The target was the Tetratricopeptide TPR_4 protein from *Brevundimonas subvibrioides*, possibly one domain of it. The binder was a nanobody of 112 residues. Both chains are numbered sequentially from their first residue.

Target sequence: MPEGRWAKILDLASDRAVRRPEIYHATRSGRHPGKLERVKIWRAIGNLTRAGLLTHTRQGFLATDDGRRALREAHRGQNG

Starting design: EVQLVESGGGLVQAGGSLRLSCVASGIISSNAFLAWYRQPPGNERDWVATIVARVANYADSVKGRFTVSRDNAKNTLYLQMNSLEPEDTATYYCWDDENEIWGQGTLVTVSS

This is the structural model for those sequences.
Amino acid sequence: MPEGRWAKILDLASDRAVRRPEIYHATRSGRHPGKLERVKIWRAIGNLTRAGLLTHTRQGFLATDDGRRALREAHRGQNG
Amino acid sequence: EVQLVESGGGLVQAGGSLRLSCVASGIISSNAFLAWYRQPPGNERDWVATIVARVANYADSVKGRFTVSRDNAKNTLYLQMNSLEPEDTATYYCWDDENEIWGQGTLVTVSS
Repeated sequence: MPEGRWAKILDLASDRAVRRPEIYHATRSGRHPGKLERVKIWRAIGNLTRAGLLTHTRQGFLATDDGRRALREAHRGQNG
Repeated sequence: EVQLVESGGGLVQAGGSLRLSCVASGIISSNAFLAWYRQPPGNERDWVATIVARVANYADSVKGRFTVSRDNAKNTLYLQMNSLEPEDTATYYCWDDENEIWGQGTLVTVSS
């Protein structure tokens, strides 16, 4: 699995929409992350959404077709 | 540890083309989330394009005119800008999302 925060978020959001608290819990680093970690995760969500790799639905954030494709290509390159 | 250096900006007439380069001085993953942003004079920094694992996405205002690409062997991100318009005038920055670092920027001025 690719190591970047972007990849973890897209992987989590590939099969179903996920909400911000679930994304934060699943992708935060460390046991006691500070306010900076939450800002970084919110920023990553915003960047992915702006780039068309993630979309915001009523049920939460869901990877787009482009997002899932990026994740698949990263798996190929990481192990290649 | 990673530094980004943009180049290739300059003055160009409307309808012209420029290619911007962003060279990384450190190791960047071949799957890195890399992007181009731009800041028009007196305005906020706007997203232009992103490339992640060979998947490229663009702001609506540049689709069909700009192409983002990367050369992993040269550790370089490119932005090919065609059919330039005066509204494209801005300082262009490259961005590494994982390391949260910007380059210094390169100025593009498009005259009418």

Structures and changes in binding alike were computed by a model from predicted interfaces; none was measured.

The starting nanobody was predicted to sit across several target helices and the loop residues Gly4 and Leu53. In CDR1, binder Asn31 hydrogen-bonded to target Trp6 and Ala74, while Phe33 packed against Trp6, Asn47 and Leu48. In CDR2, Thr50, Val52, Ala53, Val55 and Asn57 covered a strip running from Ala51 and Leu53 to Ala70 and Ala74. In CDR3, Asp97 and Glu98 hydrogen-bonded to Asn47 and Arg5, and Glu100 formed a salt bridge with Arg43. Framework residues Tyr37 and Trp47 added contacts to Asn47, Arg50 and Ala51. The site therefore mixed small nonpolar surfaces with many charged side chains.

## Variant 1: V55F

Val55, in CDR2, packed on target Asp66, Arg69 and Ala70. The V55F variant was predicted to be less able to bind the target, and the working design stayed unchanged. The model gave no reliable pose, so the new contacts are unknown. Phe is much larger than Val and may have lacked room in this setting.

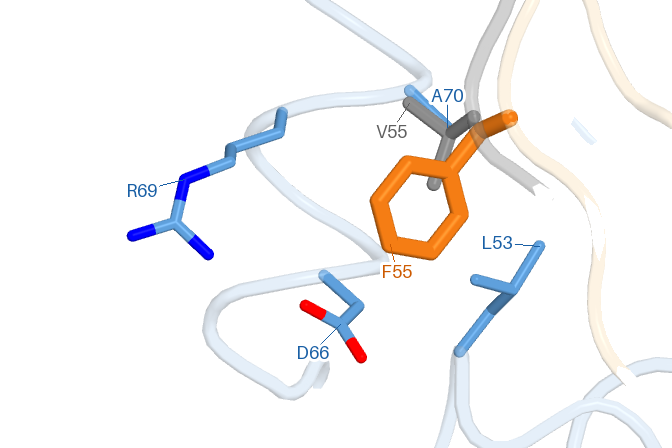
Close-up of V55F, with the old side chain gray, the new one orange and target residues Leu53, Asp66, Arg69 and Ala70 blue. Each close-up shows one of several predicted models, with close polar atoms joined by dashes; only those that persist from model to model count as bonds in the text.

## Variant 2: V52I + A53V + V55F

These three swaps enlarged neighboring CDR2 side chains. Val52 had touched target Trp6 and Leu53; Ala53 had touched Ala70, Glu73 and Ala74; Val55 had covered Asp66, Arg69 and Ala70. Predicted binding went down, and none of the swaps was kept. Without a dependable pose, the loss could not be assigned to any one of them, though the added bulk may have crowded the strip.

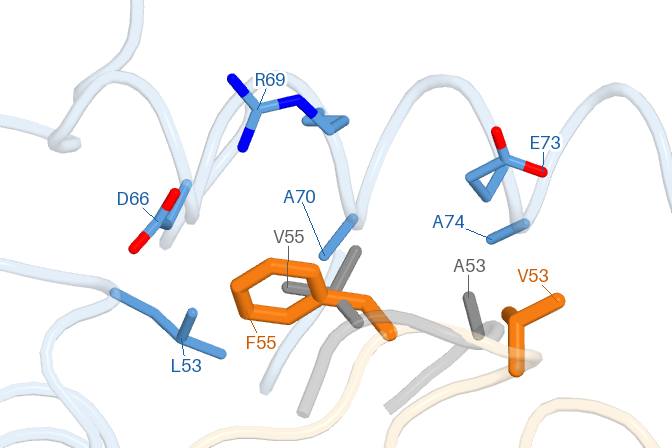
Close-up of V55F and A53V, with target residues Leu53, Asp66, Arg69, Ala70, Glu73 and Ala74.

## Variant 3: V52F + N57D + E98S

Val52 packed on target Trp6 and Leu53. Asn57, also in CDR2, hydrogen-bonded to Asp66 and the backbone of Ala51, and Glu98 in CDR3 hydrogen-bonded to the backbone of Arg5. With all three swaps introduced, the complex was predicted to be far weaker, and the working design stood. The new interface could not be placed with confidence. One likely contributor was N57D, which would put a second negative charge near target Asp66.

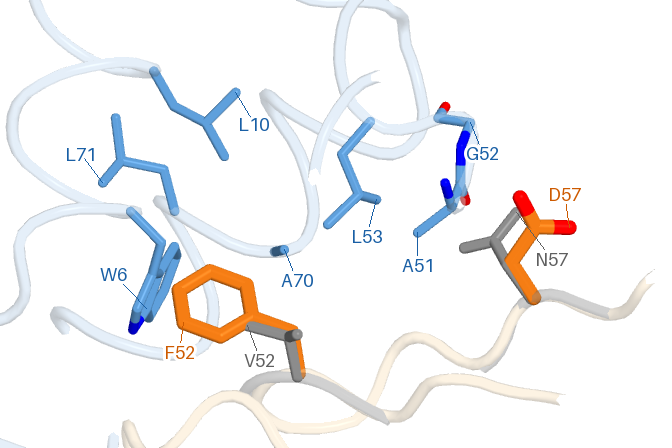
Close-up of V52F and N57D laid onto the earlier design's pose, with target residues including Trp6, Ala51, Leu53 and Ala70.

## Variant 4: N31Y + T50W + E100Q

Asn31 held target Trp6 and Ala74 from CDR1, Thr50 packed on Ala51 from CDR2, and Glu100 packed on Lys40 and paired with Arg43 from CDR3. The variant was thought to leave the binder less able to bind the target, so all three swaps were dropped. Its contacts remained unresolved. Trp is far larger than Thr and may have crowded the surface around Ala51, but the swaps were not separated.

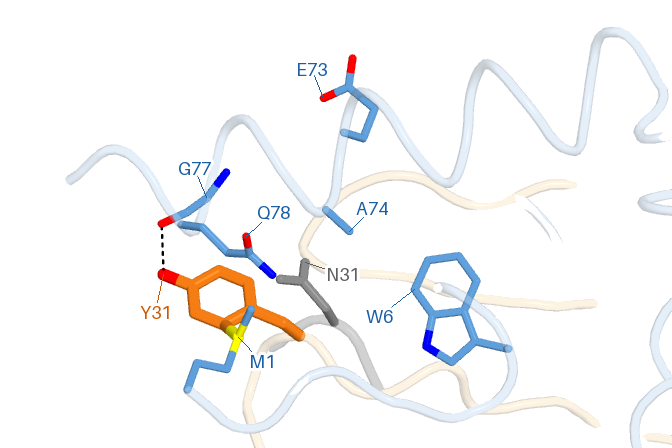
Close-up of N31Y, with target residues including Trp6, Glu73, Ala74 and Gly77.

## Variant 5: N31F + R54E + D97S

Asn31 again contributed its contacts to target Trp6 and Ala74, and Asp97 in CDR3 hydrogen-bonded to Asn47. Arg54, in CDR2, had no steady contact with the target. Predicted binding fell sharply, and the working design was retained. No trustworthy pose emerged, so neither the replacement contacts nor the swap responsible could be identified.

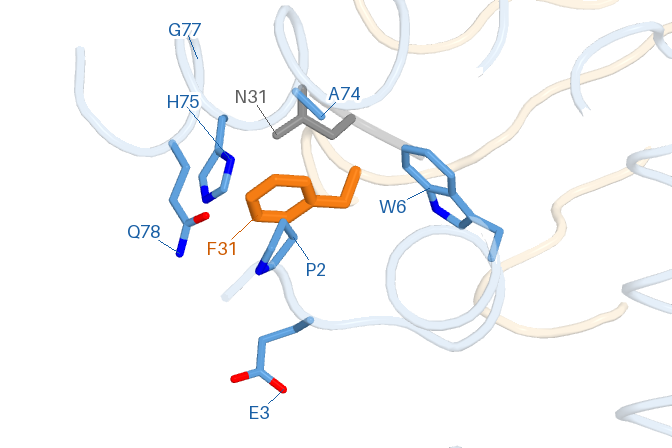
Close-up of N31F, with target residues including Glu3, Trp6, Ala74 and Gly77.

## Variant 6: N31H + A53G + E98R

Before these swaps, Asn31 bound target Trp6 and Ala74, Ala53 packed on Ala70, Glu73 and Ala74, and Glu98 reached the backbone of Arg5. The complex was predicted to be no different in strength, and the swaps were not carried forward. The pose shifted: His31 packed on Ala74 and Gly77, Gly53 kept only a faint contact with Glu73, and Arg98 formed a salt bridge with Glu3. That pairing of opposite charges may have offset the packing lost at position 53.

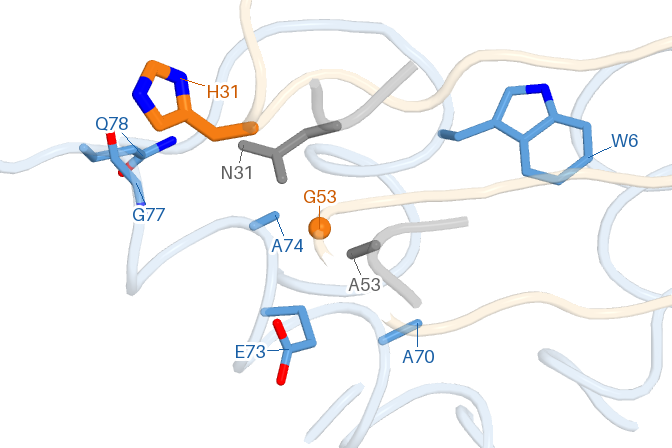
Close-up of N31H and A53G, with target residues Trp6, Ala70, Glu73, Ala74, Gly77 and Gln78.

## Variant 7: V52I

This swap tested position 52 alone, where Val packed on target Trp6 and Leu53. The variant was predicted to be less able to bind the target, and Val52 remained. The model could not settle on a pose. Ile is only slightly larger than Val and equally nonpolar, so limited space is a plausible reason, though no contacts were available to confirm it.

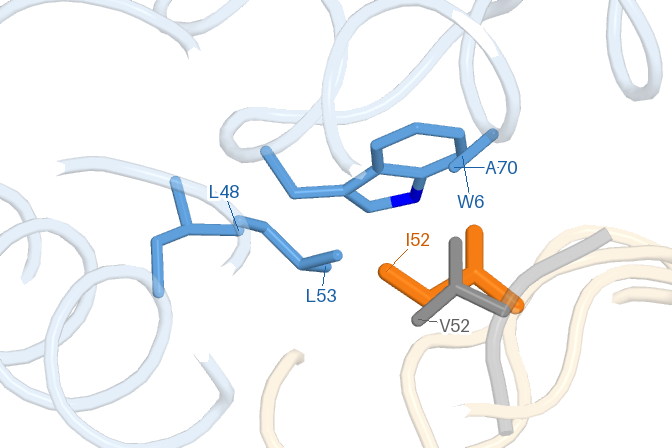
Close-up of V52I, with target residues Trp6, Leu48, Leu53 and Ala70.

## Variant 8: E98D

Glu98 hydrogen-bonded to the backbone of target Arg5. Its replacement by Asp kept the negative charge but shortened the side chain. Predicted binding stayed put, and the working design was unchanged. Asp98 made only marginal contact with Gly4 and Trp6, and Asn57 lost its hydrogen bond to Ala51. The lost bonds apparently contributed little overall.

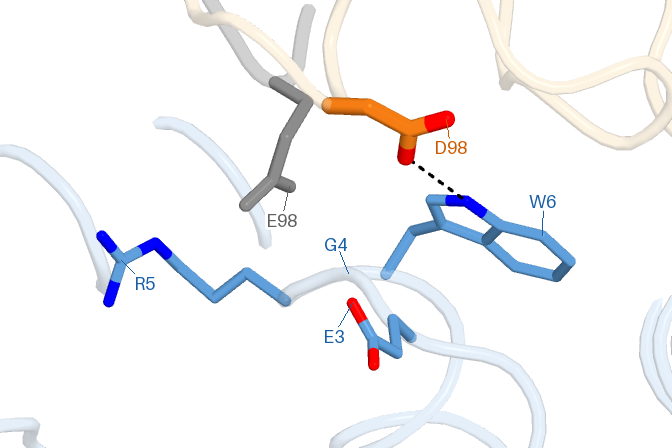
Close-up of E98D, with target residues Glu3, Gly4, Arg5 and Trp6.

## Variant 9: A53P + V55I + E100S

Ala53 and Val55 lay along target residues Asp66 to Ala74, and Glu100 packed on Lys40 and paired with Arg43. The predicted strength of the complex was no different with the three swaps, which were not adopted. Pro53 added contact with Trp6, and Ile55 kept Arg69 and Ala70 but not Asp66. Ser100 lost the salt bridge but hydrogen-bonded to Arg5, while Asp97 gained a salt bridge with the same residue. These gains and losses may have balanced.

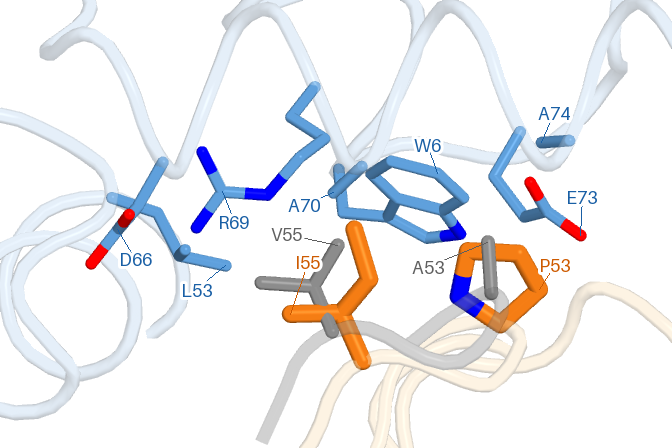
Close-up of V55I and A53P, with target residues including Trp6, Asp66, Ala70, Glu73 and Ala74.

## Variant 10: F33L + V55F + E98D

Phe33, in CDR1, packed on target Trp6, Asn47 and Leu48. Val55 covered Asp66, Arg69 and Ala70, and Glu98 held the backbone of Arg5. The variant was predicted to be better able to bind the target, and all three swaps entered the working design. Leu33 kept all of Phe33's contacts, Phe55 packed on Leu53, Asp66 and Ala70, and Thr50 gained a hydrogen bond to Asn47. E98D had been neutral alone and V55F unfavorable alone, so the smaller Leu33 may have helped accommodate Phe55. F33L itself was not isolated.

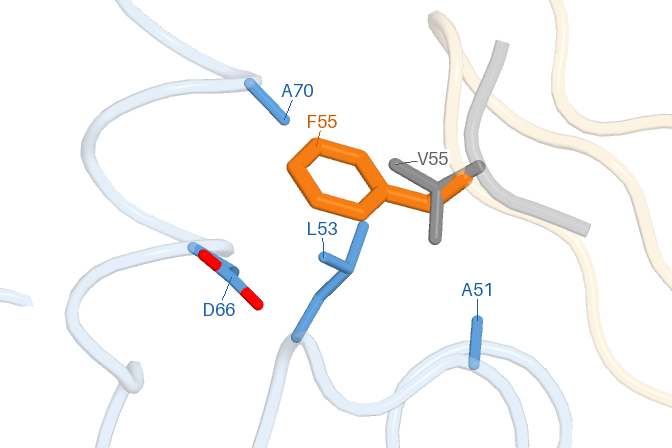
Close-up of V55F, with the old binder laid onto the new pose and target residues Ala51, Leu53, Asp66 and Ala70.

## Variant 11: F55Y + N57L + E100S

In the new working design, Phe55 packed on target Leu53, Asp66 and Ala70, while Asn57 packed on Arg50 and Ala51 and hydrogen-bonded to the backbone of Arg50. Glu100 now formed salt bridges with Arg5, Arg31 and Lys40. Predicted binding stayed level, and the swaps were set aside. The pose shifted. Tyr55 hydrogen-bonded to Asp66 and Leu57 packed on Leu53 and Asp66, but Leu33 lost Asn47 and Leu48, and Ser100 lost the salt bridges. The new contacts may simply have paid for the old.

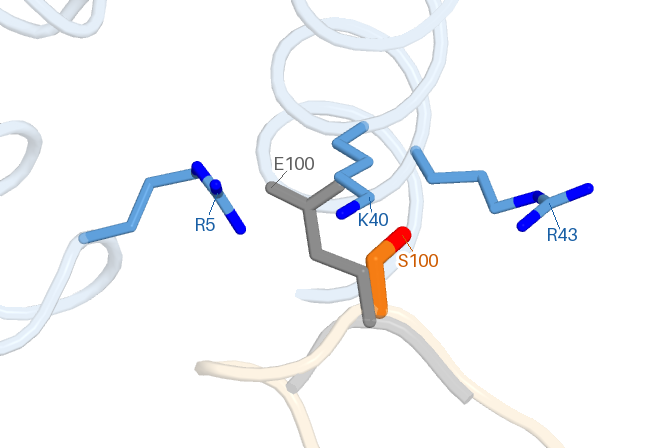
Close-up of E100S, with the old binder laid onto the new pose and target residues Arg5, Lys40 and Arg43.

## Variant 12: D98N

Asp98 made only slight contact with target Gly4 and Trp6. With this swap, the complex was predicted to be no different, and Asp98 was retained. Asn98 hydrogen-bonded to Trp6, while neighboring Glu100 lost its salt bridge with Arg31 and its hydrogen bond to His32. It also moved away from the like charge of Glu37, so the changes may have cancelled.

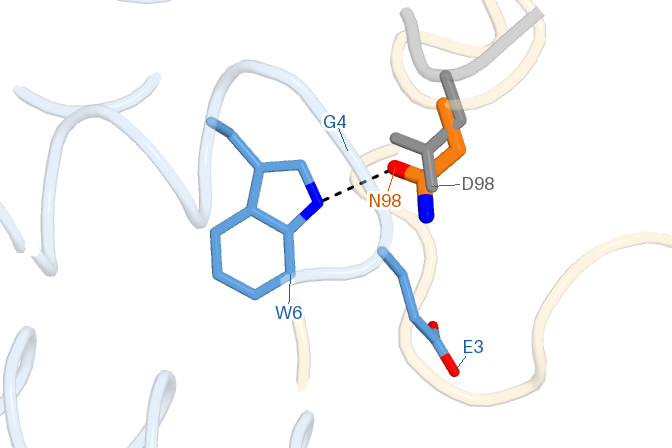
Close-up of D98N, with target residues Glu3, Gly4 and Trp6.

## Variant 13: L33Y + T50W + D97E

Leu33 packed on target Trp6, Asn47 and Leu48, Thr50 packed on and hydrogen-bonded to Asn47, and Asp97 packed on Ala44. The variant was thought to leave the binder far less able to bind the target, and the working design was kept. No pose was reliable enough to show the replacements. All three side chains grew, so crowding is a reasonable inference, but the contributions cannot be divided.

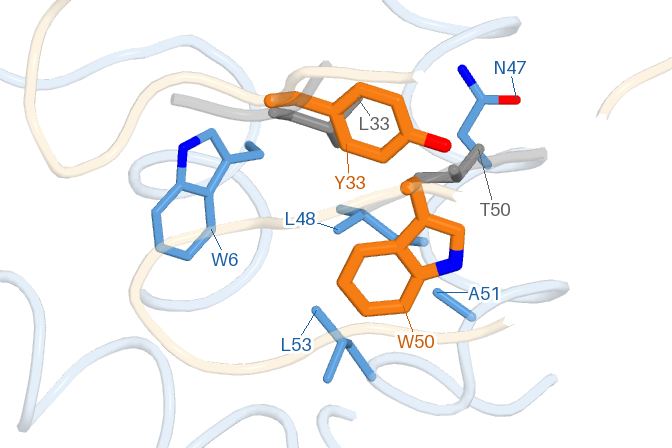
Close-up of L33Y and T50W, with target residues Trp6, Asn47, Leu48, Ala51 and Leu53.

## Variant 14: N31Y

Asn31 hydrogen-bonded to target Trp6 through its own backbone and packed on Ala74. Predicted binding was unchanged by this single swap, and Asn31 stayed. Tyr31 kept both contacts and added packing on Glu73 and Gly77. The larger aromatic side chain was evidently tolerated here, but its extra contact brought no predicted gain.

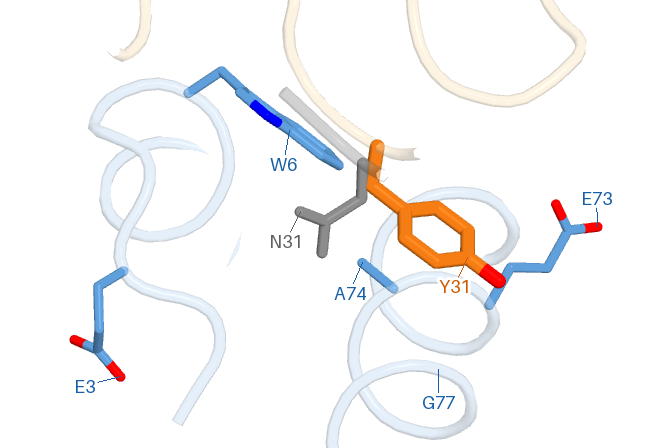
Close-up of N31Y, with target residues Glu3, Trp6, Glu73, Ala74 and Gly77.

## Variant 15: A53V + R54L + E100A

Ala53 packed on target Ala70. Arg54 formed a salt bridge with Glu73 but lay near the like charge of Arg69. Glu100 paired with Arg5, Arg31 and Lys40, with Glu37 nearby. With these swaps, the complex was predicted to be far tighter, and all three joined the working design. Val53 packed on Trp6, Ala70 and Glu73, Leu54 only grazed Glu73, and Ala100 still packed on Lys40. Asp97 gained a salt bridge with Arg5. Greater nonpolar contact at position 53 may have helped, but the contacts do not fully explain so large a gain, and no swap was isolated.

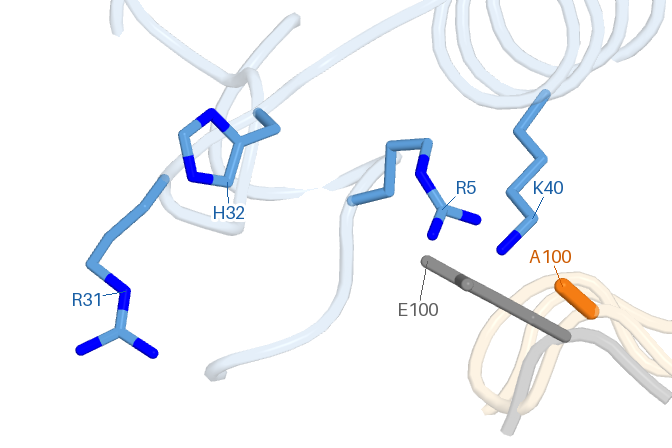
Close-up of E100A, with target residues Arg5, Arg31, His32 and Lys40.

## Variant 16: V53P

Val53 packed on target Trp6, Ala70 and Glu73. Its replacement by Pro was predicted to leave the binder less able to bind the target, and Val53 was retained. Pro53 still touched Trp6 and Glu73, and exchanged Ala70 for Ala74. Elsewhere, Tyr37 gained a hydrogen bond to Arg50, but binder Trp47 and Thr50 both lost theirs to target Asn47, which may account for the decline.

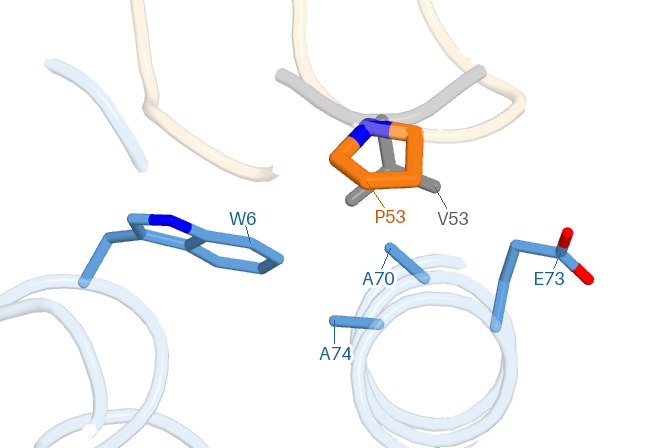
Close-up of V53P, with target residues Trp6, Ala70, Glu73 and Ala74.

## Variant 17: F55E

Phe55 packed on target Leu53, Asp66, Arg69 and Ala70. Predicted binding dropped steeply with Glu in its place, and Phe55 stayed. The variant's pose was too uncertain to read. Glu would replace a nonpolar ring with a negative charge close to Asp66, a likely source of repulsion despite the presence of Arg69.

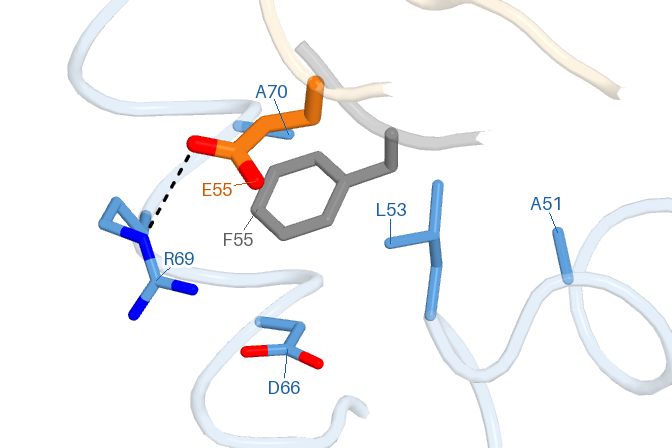
Close-up of F55E, with target residues Ala51, Leu53, Asp66, Arg69 and Ala70.

## Variant 18: N57A

Asn57 packed on target Arg50 and Ala51 and hydrogen-bonded to the backbone of Arg50. With Ala introduced, the complex was predicted to be tighter, and the swap was adopted. Ala57 kept only the packing on Ala51, while Tyr37 gained contact with Arg43. A small nonpolar side chain may suit Ala51 better than a polar one, even at the cost of a hydrogen bond.

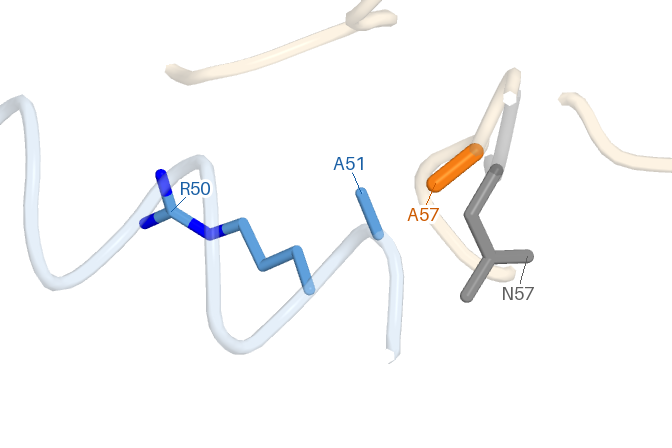
Close-up of N57A, with target residues Arg50 and Ala51.

## Final design

The N57A variant was the overall best, with predicted binding far stronger than that of the starting design. It carried F33L, A53V, R54L, V55F, N57A, E98D and E100A.

Final design: EVQLVESGGGLVQAGGSLRLSCVASGIISSNALLAWYRQPPGNERDWVATIVVLFAAYADSVKGRFTVSRDNAKNTLYLQMNSLEPEDTATYYCWDDDNAIWGQGTLVTVSS

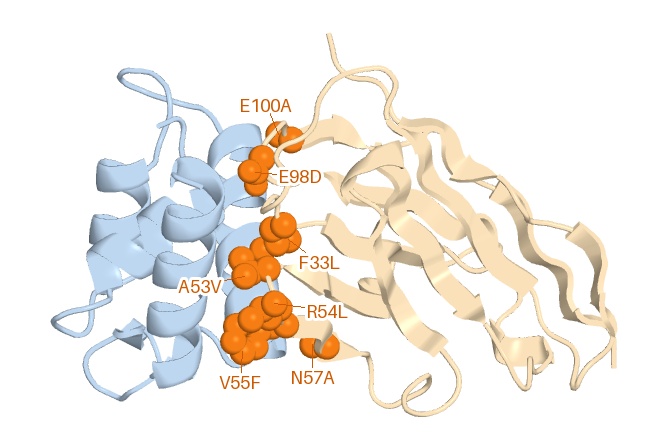
The whole final complex, with the target pale blue, the binder pale orange and side chains that differ from the start shown as orange spheres.

## What this target wants from a binder

The predictions favored a mostly nonpolar CDR2 laid along target Trp6, Leu53 and Ala70. Position 55 carried much of this contact. Phe served well there once Leu33 was present, whereas Glu was strongly unfavorable. Val suited position 52, where even Ile was predicted to weaken binding. Val was also favored over Pro at position 53, although its original benefit came alongside R54L and E100A. At position 57, small, nonpolar Ala was preferred to Asn.

In CDR1, Leu33 fitted against Trp6, Asn47 and Leu48, while position 31 accepted Asn or Tyr equally. Thr50 is best kept small: both variants carrying Trp there fared poorly, though always with other swaps. Asp97 is also worth keeping, since it paired with Arg5 in the final design and both variants that replaced it were much weaker, again in combination. Position 98 was tolerant, with Glu, Asp and Asn predicted to perform alike.

Charge needs care. The target's Arg and Lys residues invite acidic partners, yet the largest predicted gain came in a variant that removed Glu100 and its salt bridges. The predictions therefore favor one well-placed acid at position 97 over acids throughout CDR3, and advise against negative charge near Asp66 and extra bulk at positions 50 and 52.